# Redesigning a minibinder against sirohydrochlorin cobaltochelatase

Our target is sirohydrochlorin cobaltochelatase from a hydrothermal vent metagenome.

Target sequence: MRGEKSGVVLFAHGSDDPGWKIPFINIERRLAEKLGDNTLVRTAFLRQCEPDIFTVADEMNSGHCQNITIAPVFLAAGNHVMKDFPAIAKSLEEKYPNINFEWTDAIGQWPEAQEALAMALMEKVTGQT

Starting binder sequence: SEQRRDIIEILMELVQLMAESDLQFVEELYENGEISEEEAEELREATYEEADELQSALEEMLQ

Predicted starting complex, target first:
Amino acid sequence: MRGEKSGVVLFAHGSDDPGWKIPFINIERRLAEKLGDNTLVRTAFLRQCEPDIFTVADEMNSGHCQNITIAPVFLAAGNHVMKDFPAIAKSLEEKYPNINFEWTDAIGQWPEAQEALAMALMEKVTGQT
Amino acid sequence: SEQRRDIIEILMELVQLMAESDLQFVEELYENGEISEEEAEELREATYEEADELQSALEEMLQ
């Protein structure tokens, strides 16, 4: 065991489509391979399918994660969905007081995502790679 | 590098999942009366535009 374990939660809306979860399982595996054995990667759903974020947090608590980063899987709707998160965050903190939960902005709003768009535009304008 | 390419490919798949997640949430907001039909349409259009832009940007990074 190497020091403190971390968790990453991909937090998506969910769907009643039977195949909805399959791409997330593949992404979890690929990210876990890159992040190493000191980080657990899981997906939680806000609505319509399992697991919810409390189920995932419980699994990570049992796996001794002391830091959990929650990354919402949204684009334009991110500002609206962020309104639901404070109540969820409070409930998670009350249930797992020894875990540090860090909520990022929705993935589509990360500066890194916006930078990728800017780099592509610059390449089209200047012809650079 | 191969690792950079793998990360970019993961992000491209994630963009599609983000768009689908957006659309499900927009329908929920509309059905619950939290947004108007006009707001829902604006969010759907924004979702498609942002997904296309990010996808194109990521494809450029693969060259």
């Amino acid at each position: 065991m190497r020091g403190e374990k971390s968790g990453v939660v991909l937090f998506a809306h969910g769907s009643d489509d039977p195949g909805w979860k399959i791409p997330f399982i593949n992404i979890e595996r690929r990210l876990a391979e890159k992040l190493g054995d000191n980080t657990l990667v899981r997906t939680a759903f806000l609505r319509q399918c399992e697991p919810d974020i409390f189920t995932v947090a419980d699994e990570m608590n049992s796996g001794h994660c002391q830091n959990i980063t929650i990354a919402p899987v949204f684009l334009a709707a991110g500002n609206h969905v962020m309104k639901d998160f404070p109540a969820i965050a409070k409930s998670l903190e009350e249930k797992y007081p020894n875990i540090n939960f860090e909520w990022t902005d929705a993935i589509g709003q990360w500066p890194e995502a916006q930078e990728a768009l800017a780099m592509a535009l610059m390449e089209k304008v200047t012809g650079q790679t | 590098s191969e690792q950079r390419r793998d990360i970019i490919e993961i992000l491209m798949e994630l963009v599609q999942l983000m768009a689908e997640s957006d659309l499900q949430f927009v329908e929920e907001l509309y059905e619950n009366g939290e947004i108007s039909e006009e707001e829902a349409e604006e969010l759907r259009e924004a979702t498609y535009e942002e997904a296309d832009e990010l996808q194109s940007a990521l494809e450029e990074m693969l060259q």

All structures and binding changes here are computed predictions, not measurements.

## Round 1: E13V+L14N+E53D+E60R

E13V+L14N+E53D+E60R in the binder is expected to lower affinity sharply, so we keep the starting design. There, binder E13 and L14 rest on target I27, binder E53 grazes target L117, and binder E60 sits near the like-charged target E123. The variant cannot be placed reliably. Arginine should relieve that repulsion, so a likelier problem is polar asparagine facing a hydrophobic isoleucine.

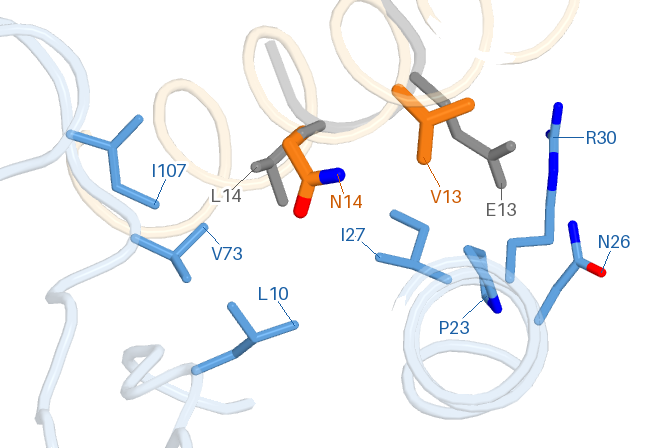
L14N and E13V, laid onto the earlier pose near target I27 and R30, with old side chains gray, new ones orange and target residues blue. Here and below, any dashes link polar atoms that lie close in one sampled model; the discussion ignores those that don't recur across predictions.

## Round 2: M18Q+D22E+F25V

In the M18Q+D22E+F25V variant, the predicted bond with the target is far weaker than in the running best. All three original residues touch target F74, and binder D22 hydrogen-bonds to the backbone of target L75, A76 and A77. No dependable complex emerges afterward. A longer acid may misalign those bonds, but we cannot separate that from the other substitutions.

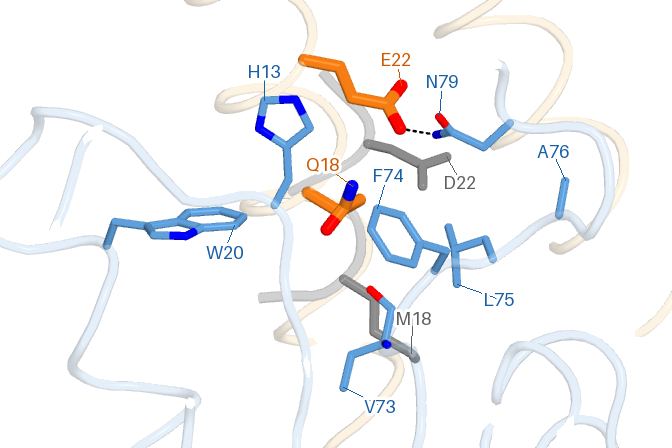
M18Q and D22E beside target V73, F74, L75 and A76.

## Round 3: S21F+D22N+Q24L

Note on S21F+D22N+Q24L: predicted binding goes down steeply. Originally, binder S21 hydrogen-bonds to the backbone of target H13 and V73, and binder Q24 leans on that histidine. The variant's position is uncertain, so we reason from chemistry. Phenylalanine is bulky and lacks serine's hydroxyl, while D22N removes a charge well suited to backbone NH groups.

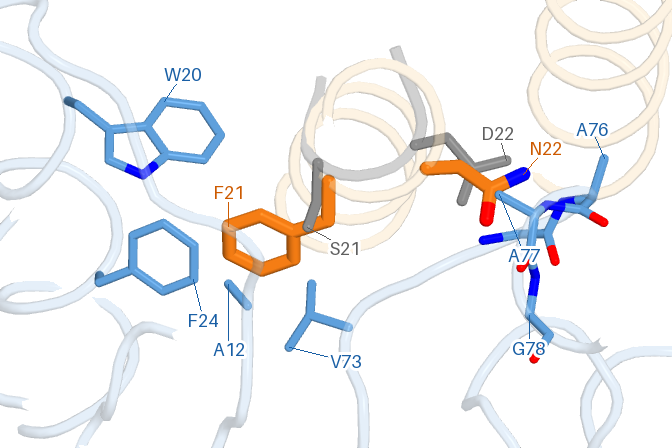
S21F and D22N, superimposed on the earlier pose near target W20, V73 and A76.

## Round 4: M18A+Q24N+L54W

M18A+Q24N+L54W is expected to raise affinity greatly, and it becomes the running best. Binder A18 keeps methionine's contacts with target V73, F74 and L75, giving up I107. Binder N24 stays on target H13 and adds a hydrogen bond to the target G14 backbone. Binder W54 reaches target Q114 and L117, where leucine met A113. Elsewhere, binder E20 gains a hydrogen bond to target W20. Alanine may let the helix settle closer, though no substitution is tested alone.

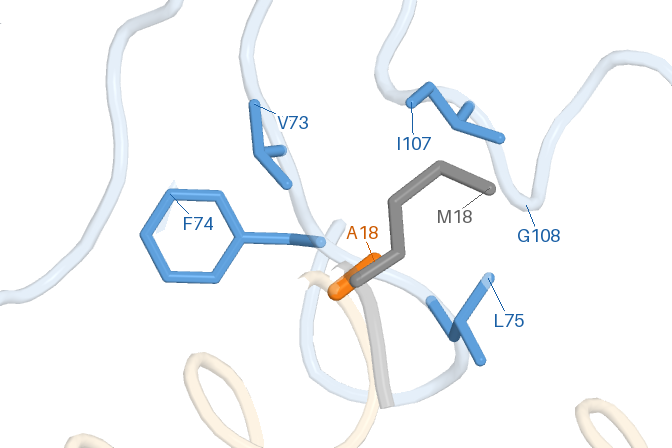
M18A among target V73, F74, L75 and I107.

## Round 5: N24D+F25Y

In the N24D+F25Y variant, modelled binding is weaker than in the running best, which we keep. Binder D24 still touches target H13 but loses the bond to G14, and binder Y25 retains phenylalanine's partners except target L46. Binder E20 also loses its bond to target W20. Aspartate lacks asparagine's hydrogen-bond donor, and tyrosine needs room for a hydroxyl; either could matter.

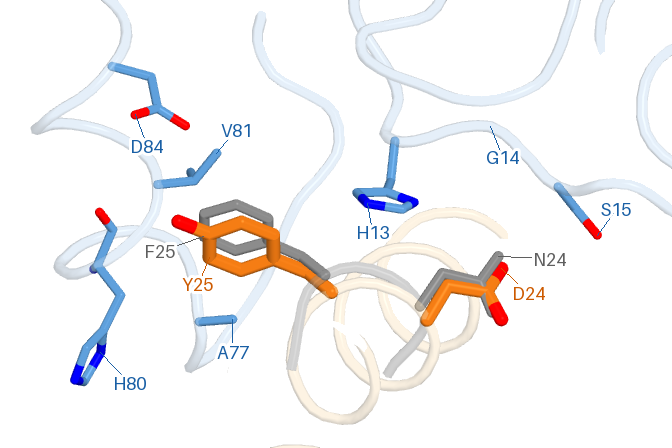
F25Y and N24D near target H13, G14, H80 and V81.

## Round 6: L17F+E50M+L58F

With L17F+E50M+L58F, predicted binding goes far down. Binder F17 adds target I27 to leucine's contacts with P23 and F24. Binder M50 trades a hydrogen bond to the target A76 backbone for wider packing over L75, A76 and G108. Binder position 58 has no lasting contact before or after. These contacts do not readily explain so large a loss.

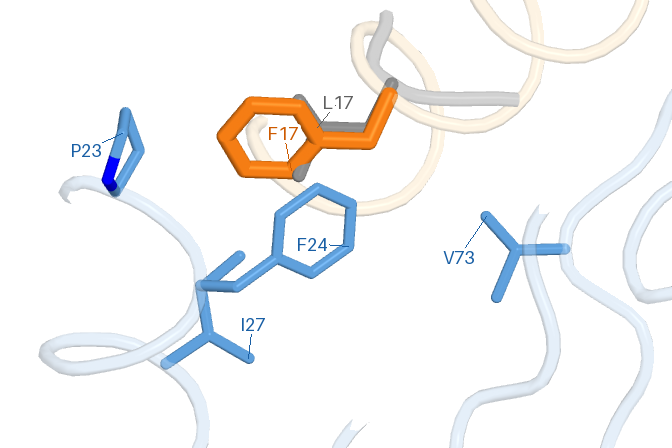
L17F beside target P23, F24 and I27.

## Round 7: E2Q+L11M+F25L+E28D

E2Q+L11M+F25L+E28D is expected to raise affinity, and we carry it forward. Binder D28 keeps glutamate's hydrogen bond to target H13 and salt bridge to R47, and adds a hydrogen bond to target Q48. Binder L25 holds target H13, F74 and V81, exchanging L46 and H80 for A77.

Binder position 2 stays off the interface, while binder M11 leaves target L117 and only brushes I107. Binder I7 loses target K34, and binder E20 its bond to target W20. Perhaps the smaller side chains at 25 and 28 fit the target loops well enough to compensate.

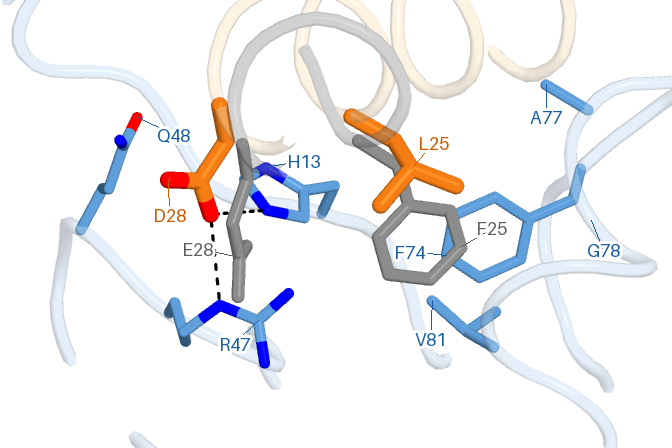
F25L and E28D among target H13, R47, Q48 and F74.

## Round 8: E20V+L29V

In the E20V+L29V variant, the computed bond is about as strong as in the running best, which stays unchanged. Binder V20 still meets target W20, and binder V29 still meets target H80. Binder I10 and L43 slip off target I27 and A77, respectively, at little apparent cost. Valine seems to supply enough surface at both positions.

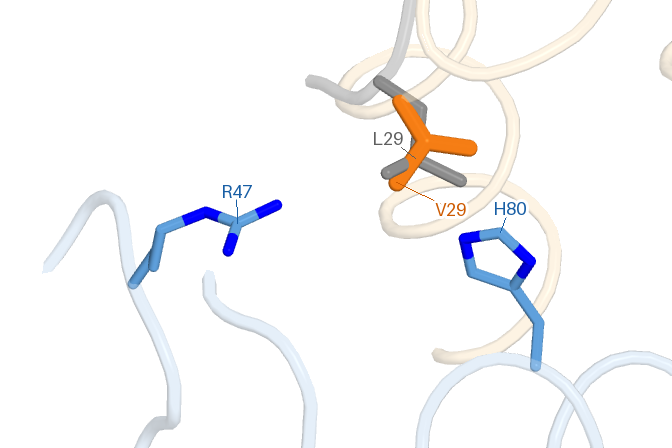
L29V near target R47 and H80.

## Round 9: D22K+L43T+E50M+A51M

Note on D22K+L43T+E50M+A51M: predicted binding falls heavily. Beforehand, binder D22 and E50 both hydrogen-bond to the target loop around A76, binder L43 covers target A77 and H80, and binder A51 skims target L75. Afterward, no arrangement is trustworthy. A long, positive lysine facing backbone NH groups is one plausible cause.

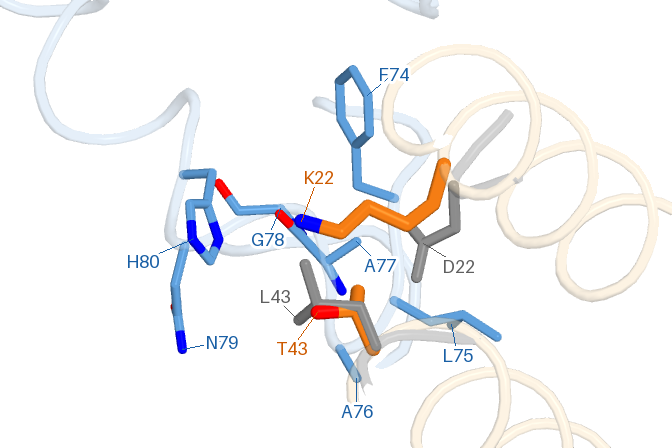
D22K and L43T, laid onto the earlier pose beside target L75, A76, A77 and H80.

## Round 10: E20Q+N32R+W54M

E20Q+N32R+W54M is expected to raise affinity, giving a new running best. Binder Q20 remains against target W20. Binder W54, by now resting on target G108, gives way to a methionine that also reaches I107. Binder R32 meets target R47 despite their like charges, where asparagine had no stable partner. The added packing may outweigh that repulsion.

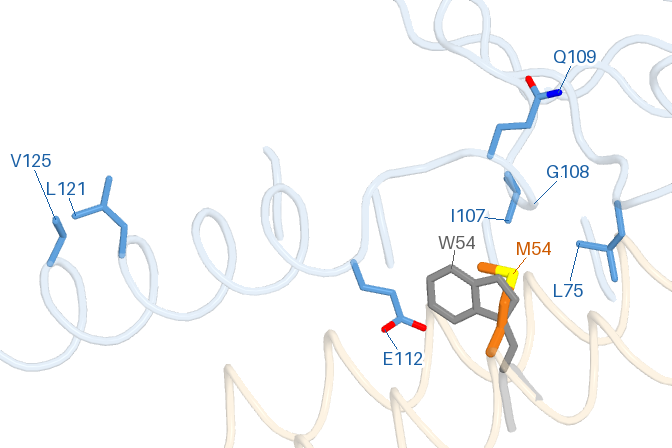
W54M near target L75, I107 and G108.

## Round 11: E13P+A18H+E50P

In the E13P+A18H+E50P variant, predicted binding is much weaker, with no reliable placement. In the running best, binder E13 forms a salt bridge with target R30, binder A18 nestles against target V73, F74 and L75, and binder E50 bonds to target A76. The prolines probably disturb both binder helices, and histidine may fit poorly in alanine's hydrophobic niche.

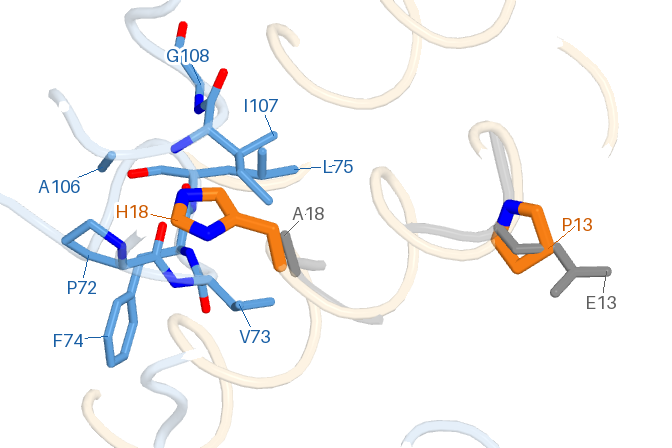
A18H and E13P, superimposed on the earlier pose, with target V73, F74, L75 and I107.

## Round 12: L25R+D28K

With L25R+D28K, modelled binding goes down drastically. Binder L25 normally lies among target H13, F74, A77 and V81, and binder D28 pairs with target R47. The new contacts are unresolved, but arginine would put charge into a largely hydrophobic patch, and lysine would turn a salt bridge into repulsion.

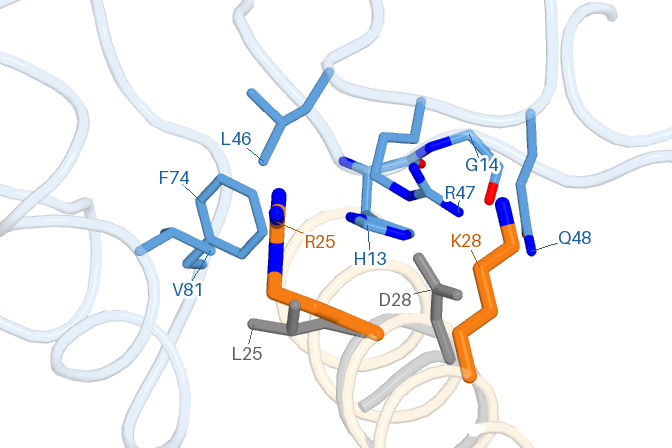
L25R and D28K, laid onto the earlier pose near target H13, R47, F74 and V81.

## Round 13: R4Y+D22Y+E50L

R4Y+D22Y+E50L is expected to lower affinity severely. Binder Y22 lies against target F74, A76 and V81 without aspartate's backbone hydrogen bonds. Binder L50 keeps target L75 but loses the bond to A76, and binder position 4 remains unengaged. New interactions elsewhere, including a salt bridge from binder E34 to target K83, do not compensate. Losing aspartate's grip on the loop is a reasonable suspect.

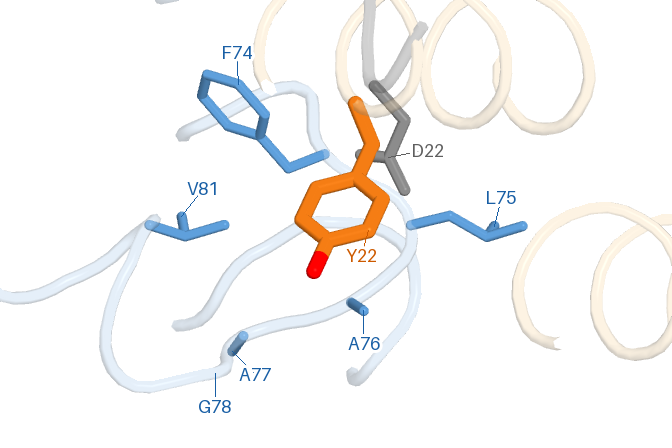
D22Y beside target F74, A76, A77 and V81.

## Round 14: E50L+L58Y

In the E50L+L58Y variant, the predicted bond is stronger than in the running best, and we adopt both substitutions. Binder L50 gives up the hydrogen bond to target A76, keeps L75 and adds G108. Binder Y58 just reaches target W110, where leucine had no regular contact. The bond from position 50 thus looks dispensable, which points further toward D22Y as the previous round's problem.

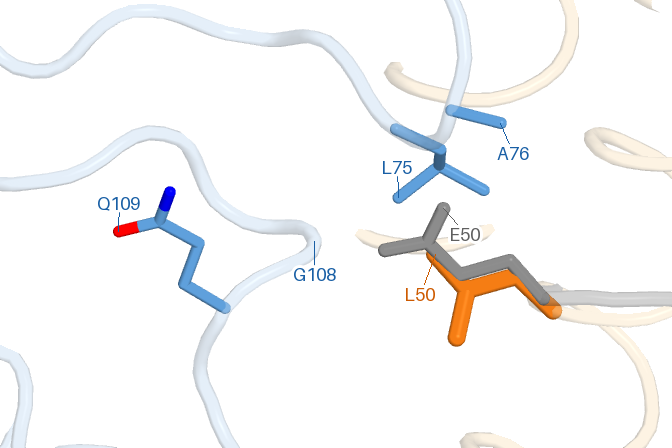
E50L near target L75, A76 and G108.

## Round 15: I7L+I10M

Note on I7L+I10M: predicted binding goes down, so neither is kept. Binder I7 sits against target L121, M122 and V125, whereas L7 finds no lasting partner. Binder M10 retains target R30 and L31 and adds K34. Isoleucine and leucine are the same size, so the lost packing suggests that branching matters here.

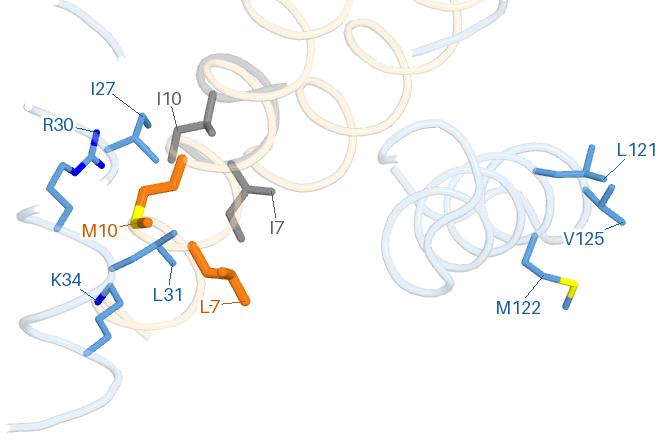
I10M and I7L among target R30, L31, K34, L121, M122 and V125.

## Round 16: L17V+N24Q+R32K+L50Y

L17V+N24Q+R32K+L50Y is expected to lower affinity greatly. Binder V17 exchanges target W20 for I27, and binder K32 keeps the repulsion with target R47 without the packing. Binder Q24 gains hydrogen bonds to target S15 and Q48, as does binder Y50 to the target G108 backbone. Yet binder L14, D28 and M54 lose target L10, Q48 and I107, respectively. The new bonds may come at the expense of overall fit.

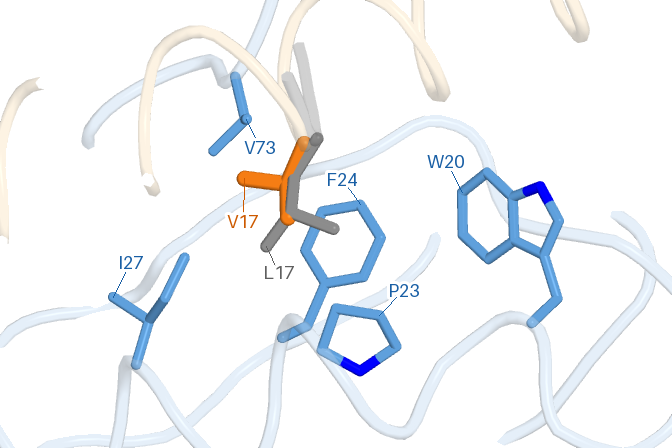
L17V beside target W20, P23, F24 and I27.

## Round 17: Q20N+D28G+L50N

In the Q20N+D28G+L50N variant, computed binding is far weaker, and the complex is poorly defined. Glycine removes the binder side chain that engages target H13, R47 and Q48, and tends to loosen helices. Binder N50 would bring a polar amide to target L75 in place of leucine, and binder N20 has less reach toward target W20. Any of these may contribute.

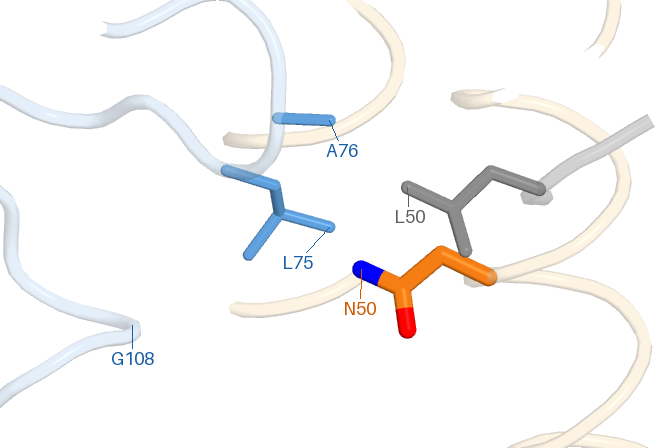
L50N near target L75, A76 and G108.

## Round 18: D22I+Y58V

With D22I+Y58V, predicted binding drops steeply, leaving no credible docking. Binder Y58 only grazes target W110, whereas binder D22 bonds to the backbone of target L75, A76 and A77. An isoleucine side chain cannot make those bonds, so D22I is the likelier cause.

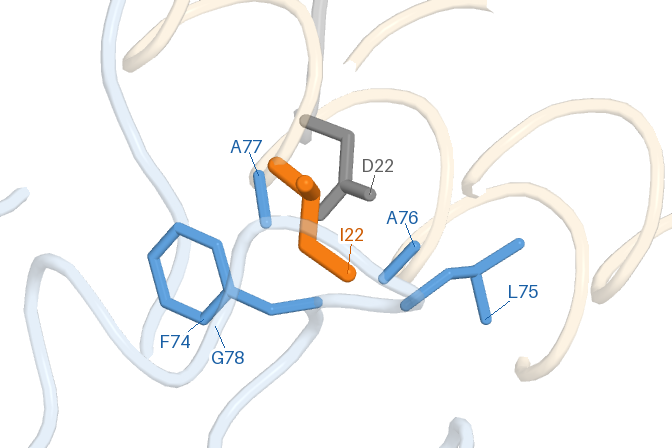
D22I, superimposed on the earlier pose beside target L75, A76 and A77.

## What this target wants from a binder

The overall best design comes from round 14 and accumulates the substitutions of rounds 4, 7, 10 and 14. It is predicted to bind far better than the start, with a confidently modelled interface.

Final binder sequence: SQQRRDIIEIMMELVQLAAQSDLNLVEDLYERGEISEEEAEELREATYELADEMQSAYEEMLQ

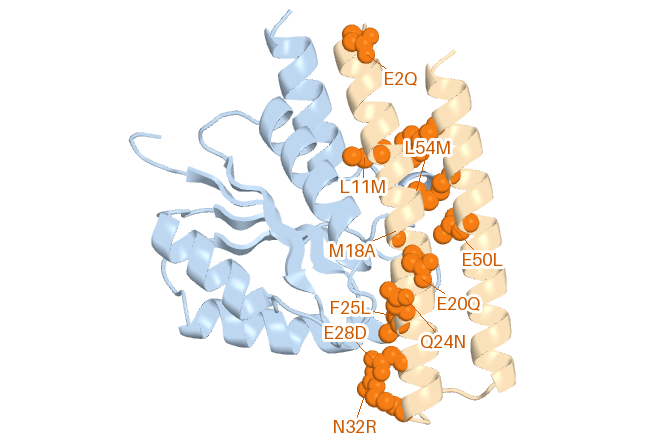
The final complex, with the target pale blue, the binder pale orange and side chains that differ from the start as orange spheres.

Because substitutions always come in groups, our preferences at single positions are inferences. At the center, the predictions favor binder S21 and D22, short polar residues that hydrogen-bond to the target backbone. Every variant replacing D22 fares far worse, even with glutamate or asparagine. Nearby, they favor a small A18 against target V73 to L75, N24 and a hydrophobic L25 against target H13, and an acidic D28 facing target R47.

Hydrophobic packing supports that center. Binder I7 meets target L121, M122 and V125, while binder I10, L14 and L17 follow the target helix from W20 to L31. On the binder's second helix, L43, L50 and M54 cover the area around target H80, L75 and I107. Binder positions 20 and 29 look more tolerant.

The predictions argue against helical prolines, a bulky residue at binder position 21, positive charge at 22, 25 or 28, and asparagine in place of leucine at 14 or 50. They also caution us that gaining contacts does not by itself make a design better.